Design review of a minibinder against a Planctomycetes putative acetyltransferase

An arginine stands out at this site, a long, positively charged side chain on a helix whose neighbouring surface is largely alanine and valine. The target is a putative acetyltransferase from Planctomycetes bacterium Pla163, and the sequence shown may be one domain of it. The binder is a miniprotein of 65 residues.

Target sequence: MHEPSHVIRTVRPATVEDALAICELHVAAWQRAYRGIVPDRVLEALTVESKLEQRRALLAAGERTNLVAERGGAVIGWSAFGPGRDDDAGGAGELYAIYVHPDHWRGGAGRALLVASEAGLAEEGYGRATLWVLRDNVRTRAFYEAGGWRADGTGTEHVFDGAAVPSVRYARTLVSGQGRPSPTDAPSTRP

Starting binder: MIEFYPKMKGLIVKAIDIGDFTVYLFKLEDGTVYFLVEKNGKFILSKEIKEEEIEEELEKVKKLK

Predicted complex (target, then binder):
């Protein structure tokens, strides 16, 4: 039986057993997404081997929420979120990372991770969240904008091997009455 | 309108594509499911259902085409 109109993706909390798959998709996504934006030498130095033990330790510590997206039993995407780290973000939550293996781009896994991460941030008590995206990563900026995120006017630079790579911060409100549905009139006062 | 970010335990979300719609199922431990339907980047329906009602609700989404 085929089901071309029913593609099921599951987003769930990551476990330590997901560390290898997360590292594999993370390296692959960086090397594909950031070609021409981050210096090639930085991208070519990335290896799964260099990241794996740190990833295992971070997942075992449980200090941040990590989600994985599965399709057909395979882990194809990963996100991480938690407390905001920027002094000027007013106590907002932060989406630290969202990546999908390049072979699975345009399959909805990124959107599913974003929706689940927003729900997770709201469950942790945040009424607003921020994220950073490389300025020249036009595709990813469009992805966030389509999801209701907007640049908040804040920028910075990240230096990779002597090259400055500009980043922009995006933000959105997480309380009910916001997001993609048409809200009512009164502004929400539910924190 | 829609209460977009429900209170959840055991953050498990299934995303199911049905034609031009994507359905998100946010499952809670007590068997409650938040059933959200998205079309063209917009959430157009949100309701609380029971886990055993999922298939019936998915069939209703199929009929929206």

All structures and binding changes here are computational predictions, and none has been confirmed by measurement.

At the start, the binder's Glu38 forms a salt bridge with that arginine, the target's Arg111. The binder's Tyr24, Phe26 and Phe43 lie against the target helix around Ala112, Val115 and Ala119. Its first strand pairs, backbone to backbone, with the target's Val7, Arg9 and Val11, while its N-terminal loop reaches the target's Glu118 and Glu123. Each candidate is built on the best design so far, the incumbent, and compared with it. Replacements always refer to the binder.

Under Gly41→Tyr, the interface is predicted to become stronger, and the candidate becomes the incumbent. This loop glycine only grazes the target's Arg111 and Ala146, whereas tyrosine packs against both. A flat ring suits the long side chain of arginine and probably covers surface that glycine leaves open. The pose also shifts, bringing the binder's Lys7 against the target's Glu123 and, less favorably, the binder's Glu29 near that same negative charge.

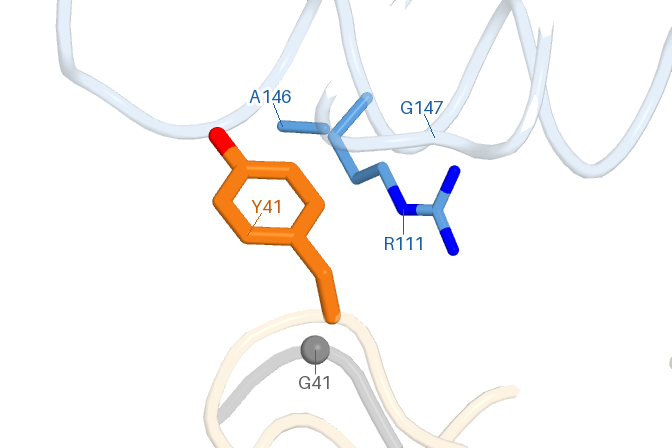
Gly41→Tyr beside the target's Arg111, Ala146 and Gly147, with the old residue in gray, the new one in orange and target residues in blue. Each close-up shows one of several predicted models, with close polar atoms joined by dashes; a bond that most other predictions lack is treated as absent in the text.

The Glu38→Asp candidate is predicted to associate far less readily than the incumbent and is dropped. Glu38, on the third strand, supplies the salt bridge to the target's Arg111. Aspartate keeps the charge but is one methylene shorter, so the likely problem is reach. The variant yields no reliable binding pose, which leaves that explanation uncertain.

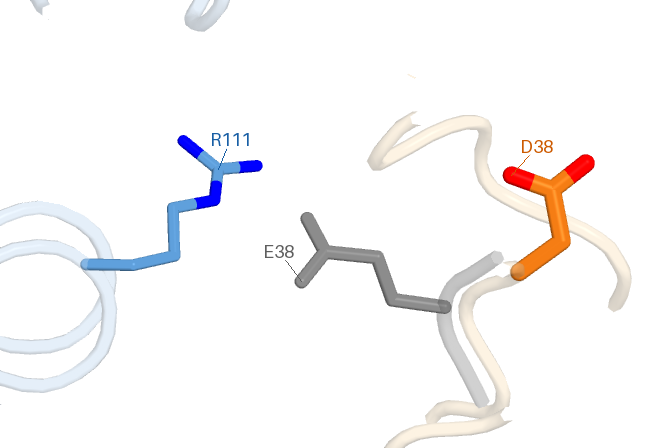
Glu38→Asp near the target's Arg111, with the variant laid onto the earlier design's pose.

With Tyr34→Phe, the modelled complex holds about as well as before, and tyrosine stays. Neither ring at this third-strand position keeps steady contact with the target, so the hydroxyl appears to matter little. The pose moves, with the binder's Ile16 gaining contact with the target's His6, and its Lys7 and Glu29 drawing away from the target's Glu123.

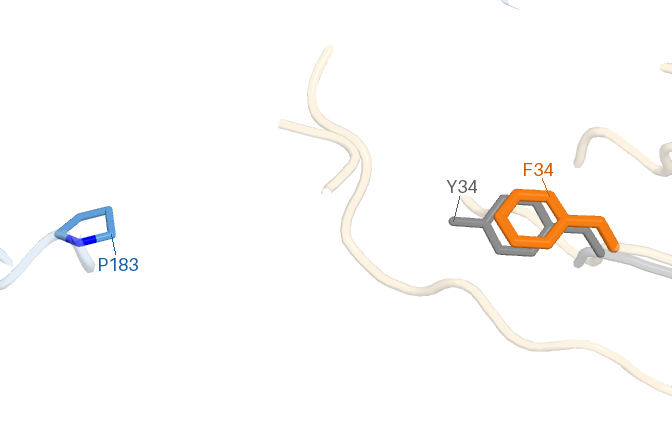
Tyr34→Phe, shown with the target's Pro183.

Under Ile18→Val, the interface is expected to become stronger, and the replacement is carried forward. Ile18, on the first strand, only brushes the target's Ser5, and the smaller valine has no lasting partner. The pose shifts, and the binder's Asp17 loses its backbone hydrogen bond to the target's Val7. These contacts do not explain the gain.

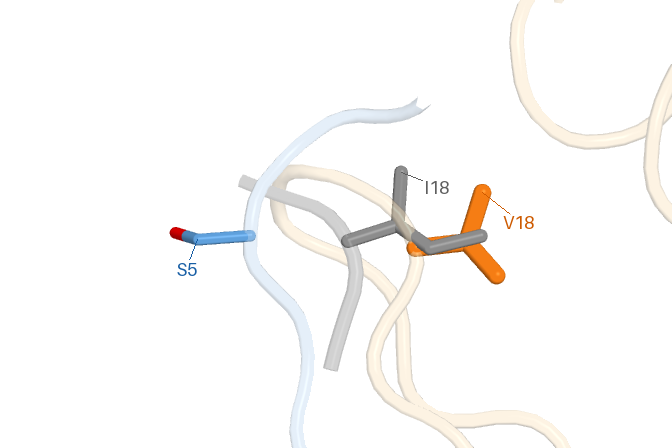
Ile18→Val beside the target's Ser5.

The Glu55→Asp candidate is computed to associate about as readily as the incumbent and is not kept. The position is on the binder's helix, where neither residue holds a contact with the target. Shortening an acidic side chain seems harmless when it has no partner to reach across the interface.

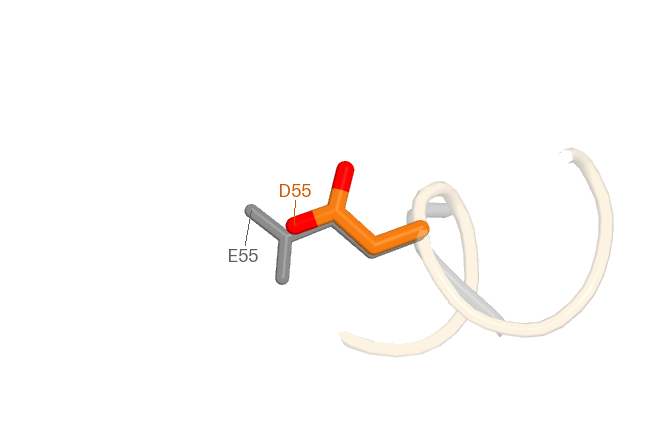
Glu55→Asp, with no target residue close enough to be drawn.

Owing to Tyr5→Met, the complex is predicted to weaken, so the incumbent stands. In the N-terminal loop, Tyr5 rests on the target's Ala119, Ala122 and Val175. Methionine only skims Ala122, Val175 and Ser176, and the binder's Met8 also loses its packing on Ala119. A flexible side chain may hold this loop less well than a rigid ring. The binder's Glu29 moves away from the target's Glu123, but relieving that repulsion does not appear to compensate.

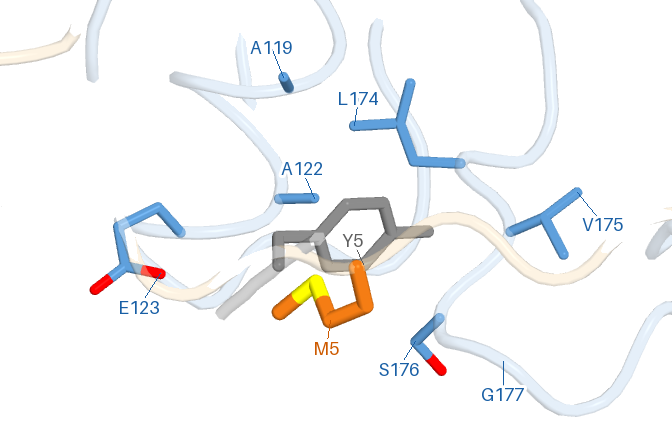
Tyr5→Met among the target's Ala119, Ala122, Glu123 and Val175.

Under Met1→Glu + Ile44→Ser, the interface is predicted to become much weaker, and both replacements are discarded. Neither Met1 at the N-terminus nor Ile44 on the fourth strand has a steady target contact in the incumbent, yet the candidate cannot be placed on the target with confidence. Exchanging a hydrophobic strand residue for serine might unsettle the binder's own fold, but the two effects cannot be separated.

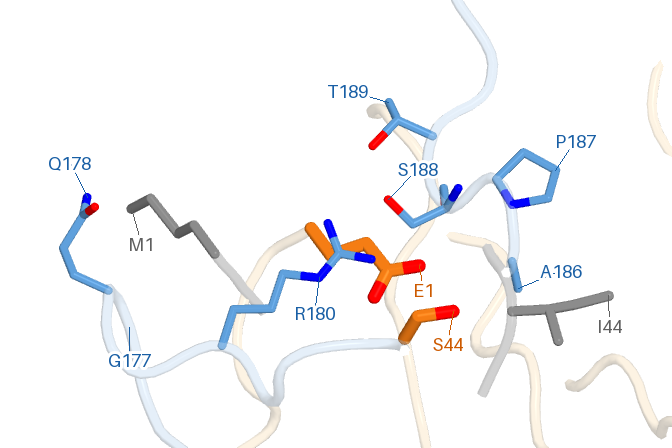
Met1→Glu + Ile44→Ser laid onto the earlier design's pose, with target residues including Gly177, Gln178 and Arg180.

The Tyr5→Pro candidate is predicted to associate more readily than the incumbent and takes its place. Proline gives up tyrosine's packing and only lightly touches the target's Ala119 and Gly177. Other binder residues move in, however: Glu3 onto the target's Gly177, Phe4 onto Glu118 and Leu11 onto Gly120. Proline restricts the backbone and may set the loop in a shape that presents its neighbours well. Methionine also gives up the tyrosine contacts but offers no such restraint, which could account for the difference.

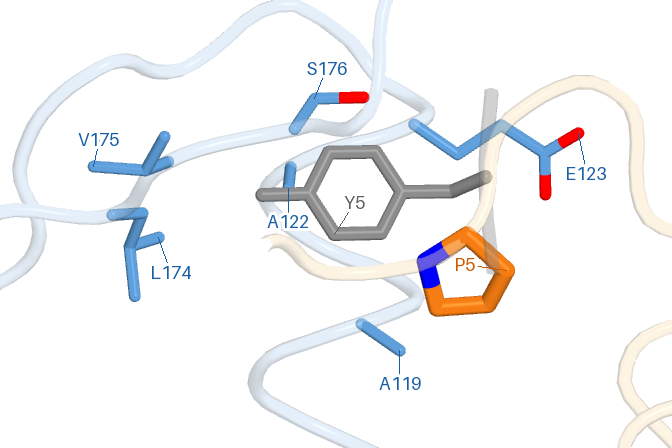
Tyr5→Pro near the target's Ala119, Ala122, Leu174 and Val175.

With Lys7→Asn, the complex is expected to stay about as stable as before, and lysine is retained. In the incumbent, this loop lysine makes only glancing contact with the target's Glu123. The asparagine variant forms a backbone hydrogen bond to that residue. Such a bond needs no particular side chain, and the positive charge here seems to contribute little.

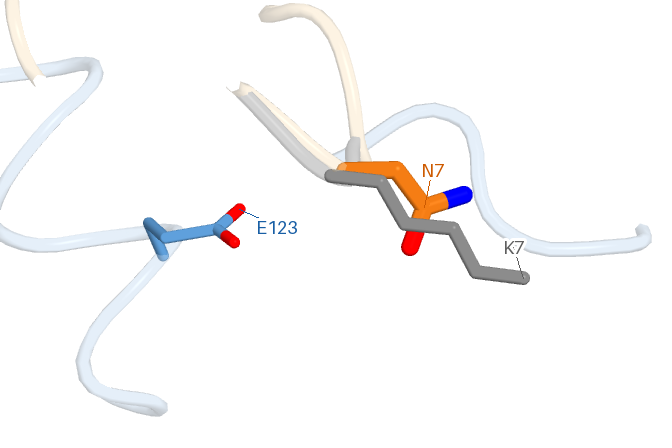
Lys7→Asn beside the target's Glu123.

Under Phe26→His, the computed interface becomes much weaker, and the candidate is set aside. Phe26, on the second strand, packs against the target's Ala119, while histidine makes only faint contact with Ala119 and Glu123. A smaller, polar ring is probably a poor cover for an alanine methyl group. The pose shifts too. The binder's Lys14 gains a hydrogen bond to the target's Thr10, but its Glu3, Phe4 and Leu11 lose their packing on the target's Gly177, Glu118 and Leu67, respectively.

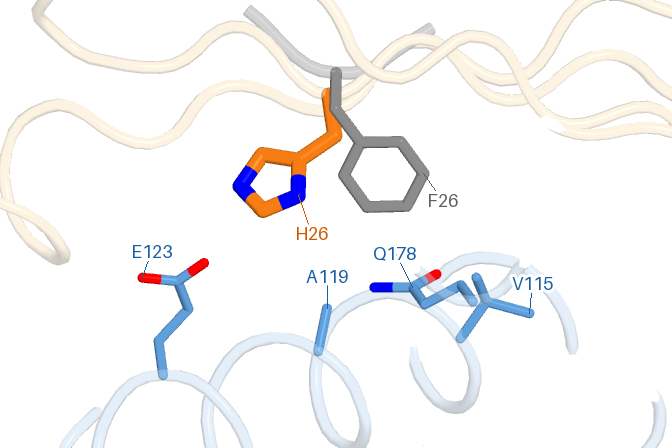
Phe26→His facing the target's Val115, Ala119 and Glu123.

The Tyr24→Phe candidate is predicted to associate about as readily as the incumbent, which remains in place. Both residues at this second-strand position pack on the target's Ala112 and Val115. Those side chains offer no hydrogen-bonding groups, so the ring appears to do the work and the hydroxyl seems dispensable.

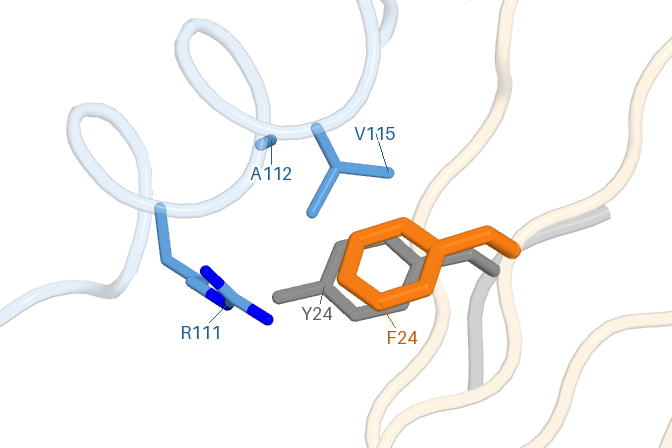
Tyr24→Phe against the target's Arg111, Ala112 and Val115.

With Phe4→Tyr, the modelled complex is roughly as strong as before, and phenylalanine stays. In the N-terminal loop, Phe4 packs on the target's Glu118, Ala119, Ala122 and Val175, and its backbone hydrogen-bonds to those of Val175 and Gly177. Tyrosine keeps the backbone bonds and adds a hydrogen bond to Glu118, but loses the packing on Ala122 and Val175. The binder's Asp17 also regains its backbone bond to the target's Val7. The polar gains and packing losses may simply cancel.

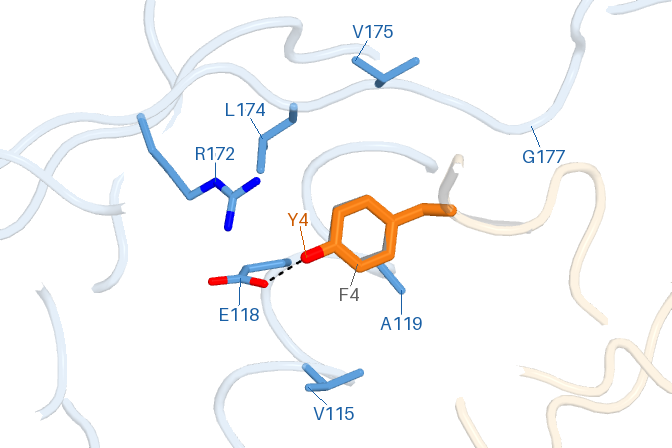
Phe4→Tyr among the target's Glu118, Ala119, Val175 and Gly177.

Under Glu3→Thr + Pro6→Phe, the interface is predicted to become stronger, and both N-terminal loop replacements enter the incumbent. Threonine keeps glutamate's packing on the target's Val175 and Ser176 but not on Gly177. Phenylalanine keeps proline's contact with the target's Gly177 and extends to Gln178. A broad ring could cover more of this target loop, though neither replacement is tested alone and the gain belongs to the pair.

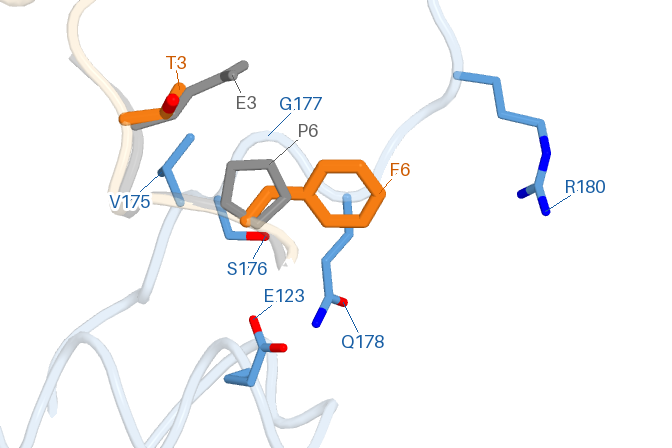
Glu3→Thr + Pro6→Phe along the target's Val175, Ser176, Gly177 and Gln178.

The Phe43→Trp + Lys62→Gly candidate is expected to associate far less readily than the incumbent and is not adopted. On the fourth strand, tryptophan packs on the target's Val115 as phenylalanine does. Position 62, on the binder's helix, has no steady target contact in either design. The binder's Phe26 gains contact with Val115, but its Phe4 loses packing on the target's Glu118 and Ala122, along with the backbone bond to Val175. The larger ring may disturb the fit, or glycine may loosen the helix, and this candidate cannot distinguish the two.

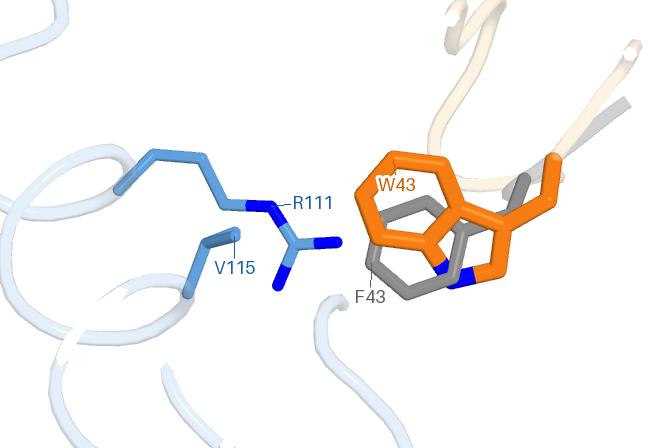
Phe43→Trp beside the target's Arg111 and Val115.

Owing to Phe4→Ile + Phe6→Lys, the complex is predicted to weaken greatly, and both phenylalanines stay. Isoleucine still packs on the target's Glu118 and Ala119, but loses Ala122, Leu174 and the backbone bonds to Val175 and Gly177. Lysine leaves the target's Gly177 and Gln178 and hardly meets Glu123. The binder's Glu38 also stops packing against the target's Arg111. Removing both rings seems to release the N-terminal loop from the target's loop, although the share due to each is unknown.

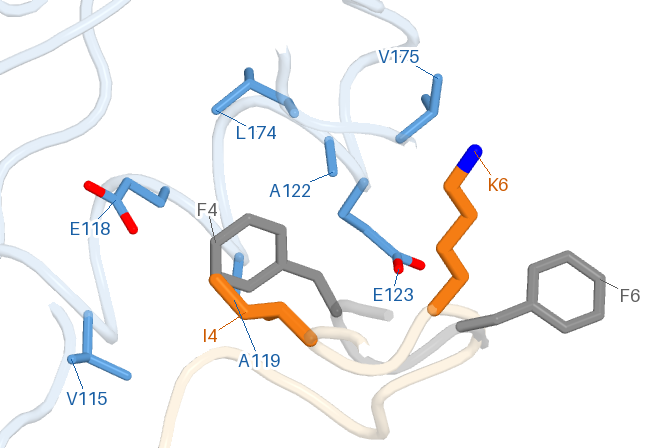
Phe4→Ile + Phe6→Lys near the target's Glu118, Ala119, Ala122, Glu123 and Val175.

Under Tyr24→Asn, the interface is expected to become much weaker, so tyrosine is kept. The second strand loses the ring that covers the target's Ala112 and Val115, and no dependable pose emerges. Since phenylalanine is tolerated here, the likely cause is that a short, polar amide cannot supply the same nonpolar surface.

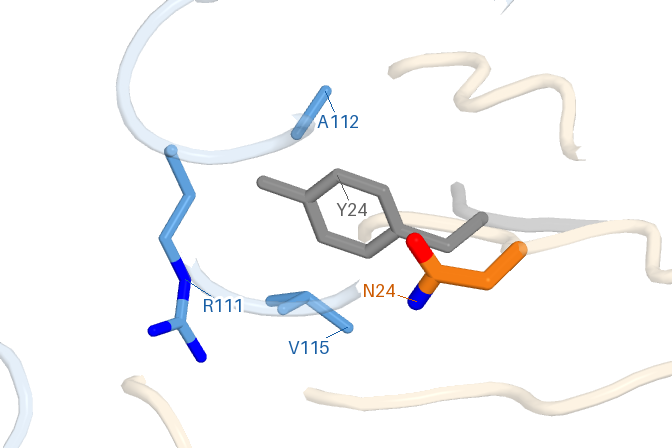
Tyr24→Asn laid onto the earlier design's pose, near the target's Arg111, Ala112 and Val115.

The Ile16→Gln candidate is predicted to associate less readily than the incumbent and is not carried forward. Ile16, on the first strand, packs on the target's His6 and Ile8, whereas glutamine only grazes Ile8 and Arg9. A branched, hydrophobic side chain probably suits both the strand and its isoleucine partner better. As the pose shifts, the binder's Phe6, Met8 and Lys14 pick up contacts with the target's Ala119, Thr65 and Thr10, respectively, but its Phe4 comes off Glu118, Ala119 and Ala122.

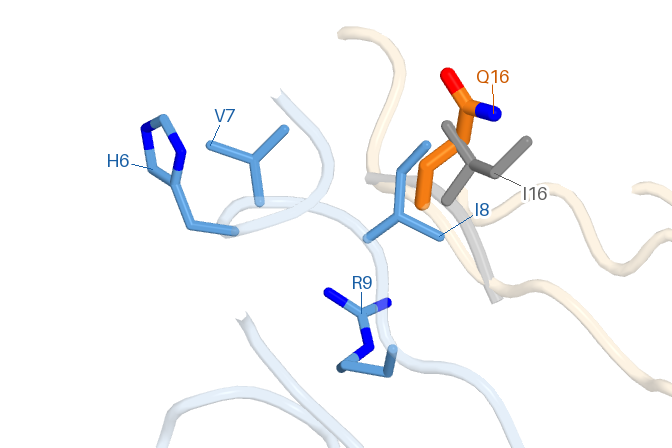
Ile16→Gln alongside the target's His6, Val7, Ile8 and Arg9.

The best design overall carries Glu3→Thr + Tyr5→Pro + Pro6→Phe + Ile18→Val + Gly41→Tyr. It is predicted to bind far better than the starting design, with a confidently modelled interface.

Final binder: MITFPFKMKGLIVKAIDVGDFTVYLFKLEDGTVYFLVEKNYKFILSKEIKEEEIEEELEKVKKLK

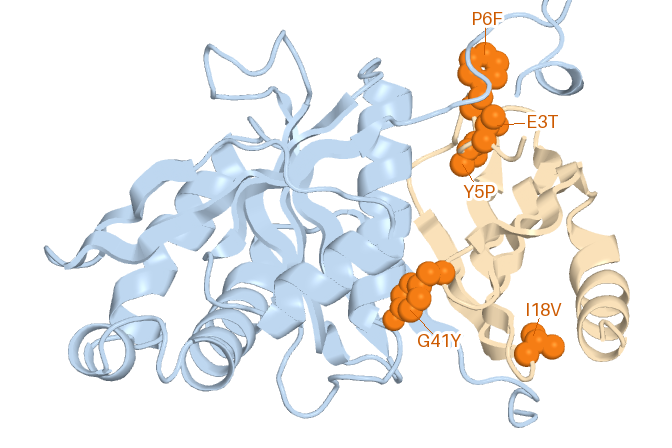
The whole final complex, with the target in pale blue, the binder in pale orange and the side chains that differ from the start as orange spheres.

The predictions favor a binder that meets the target's Arg111 with a full-length glutamate at position 38 and a tyrosine at 41, which also packs on Ala146. Along the target's Ala112, Val115 and Ala119, they favor nonpolar rings: tyrosine or phenylalanine at binder position 24 and phenylalanine at 26. Phe43 also covers Val115, though its importance is not tested alone. The binder's first strand pairs with the target's Arg9 and Val11, with Asp17 forming a salt bridge to Arg9 and the hydrophobic Ile16 packing on His6 and Ile8. Valine is preferred to isoleucine at 18, for reasons the contacts leave open.

In the binder's N-terminal loop, the predictions favor phenylalanine or tyrosine at 4, lying on the target's Glu118 and Ala119 with its backbone bonded to Val175 and Gly177. They also favor proline at 5, and threonine at 3 together with phenylalanine at 6. The conservative or polar replacements tried at 7, 34 and 55 make little difference. The changes to avoid, on these predictions, are a shorter acid at 38, polar residues at 16, 24 or 26, methionine at 5 and the joint loss of the rings at 4 and 6. The pairs Met1→Glu + Ile44→Ser and Phe43→Trp + Lys62→Gly are also disfavored, and the first suggests that even positions without steady target contacts need care.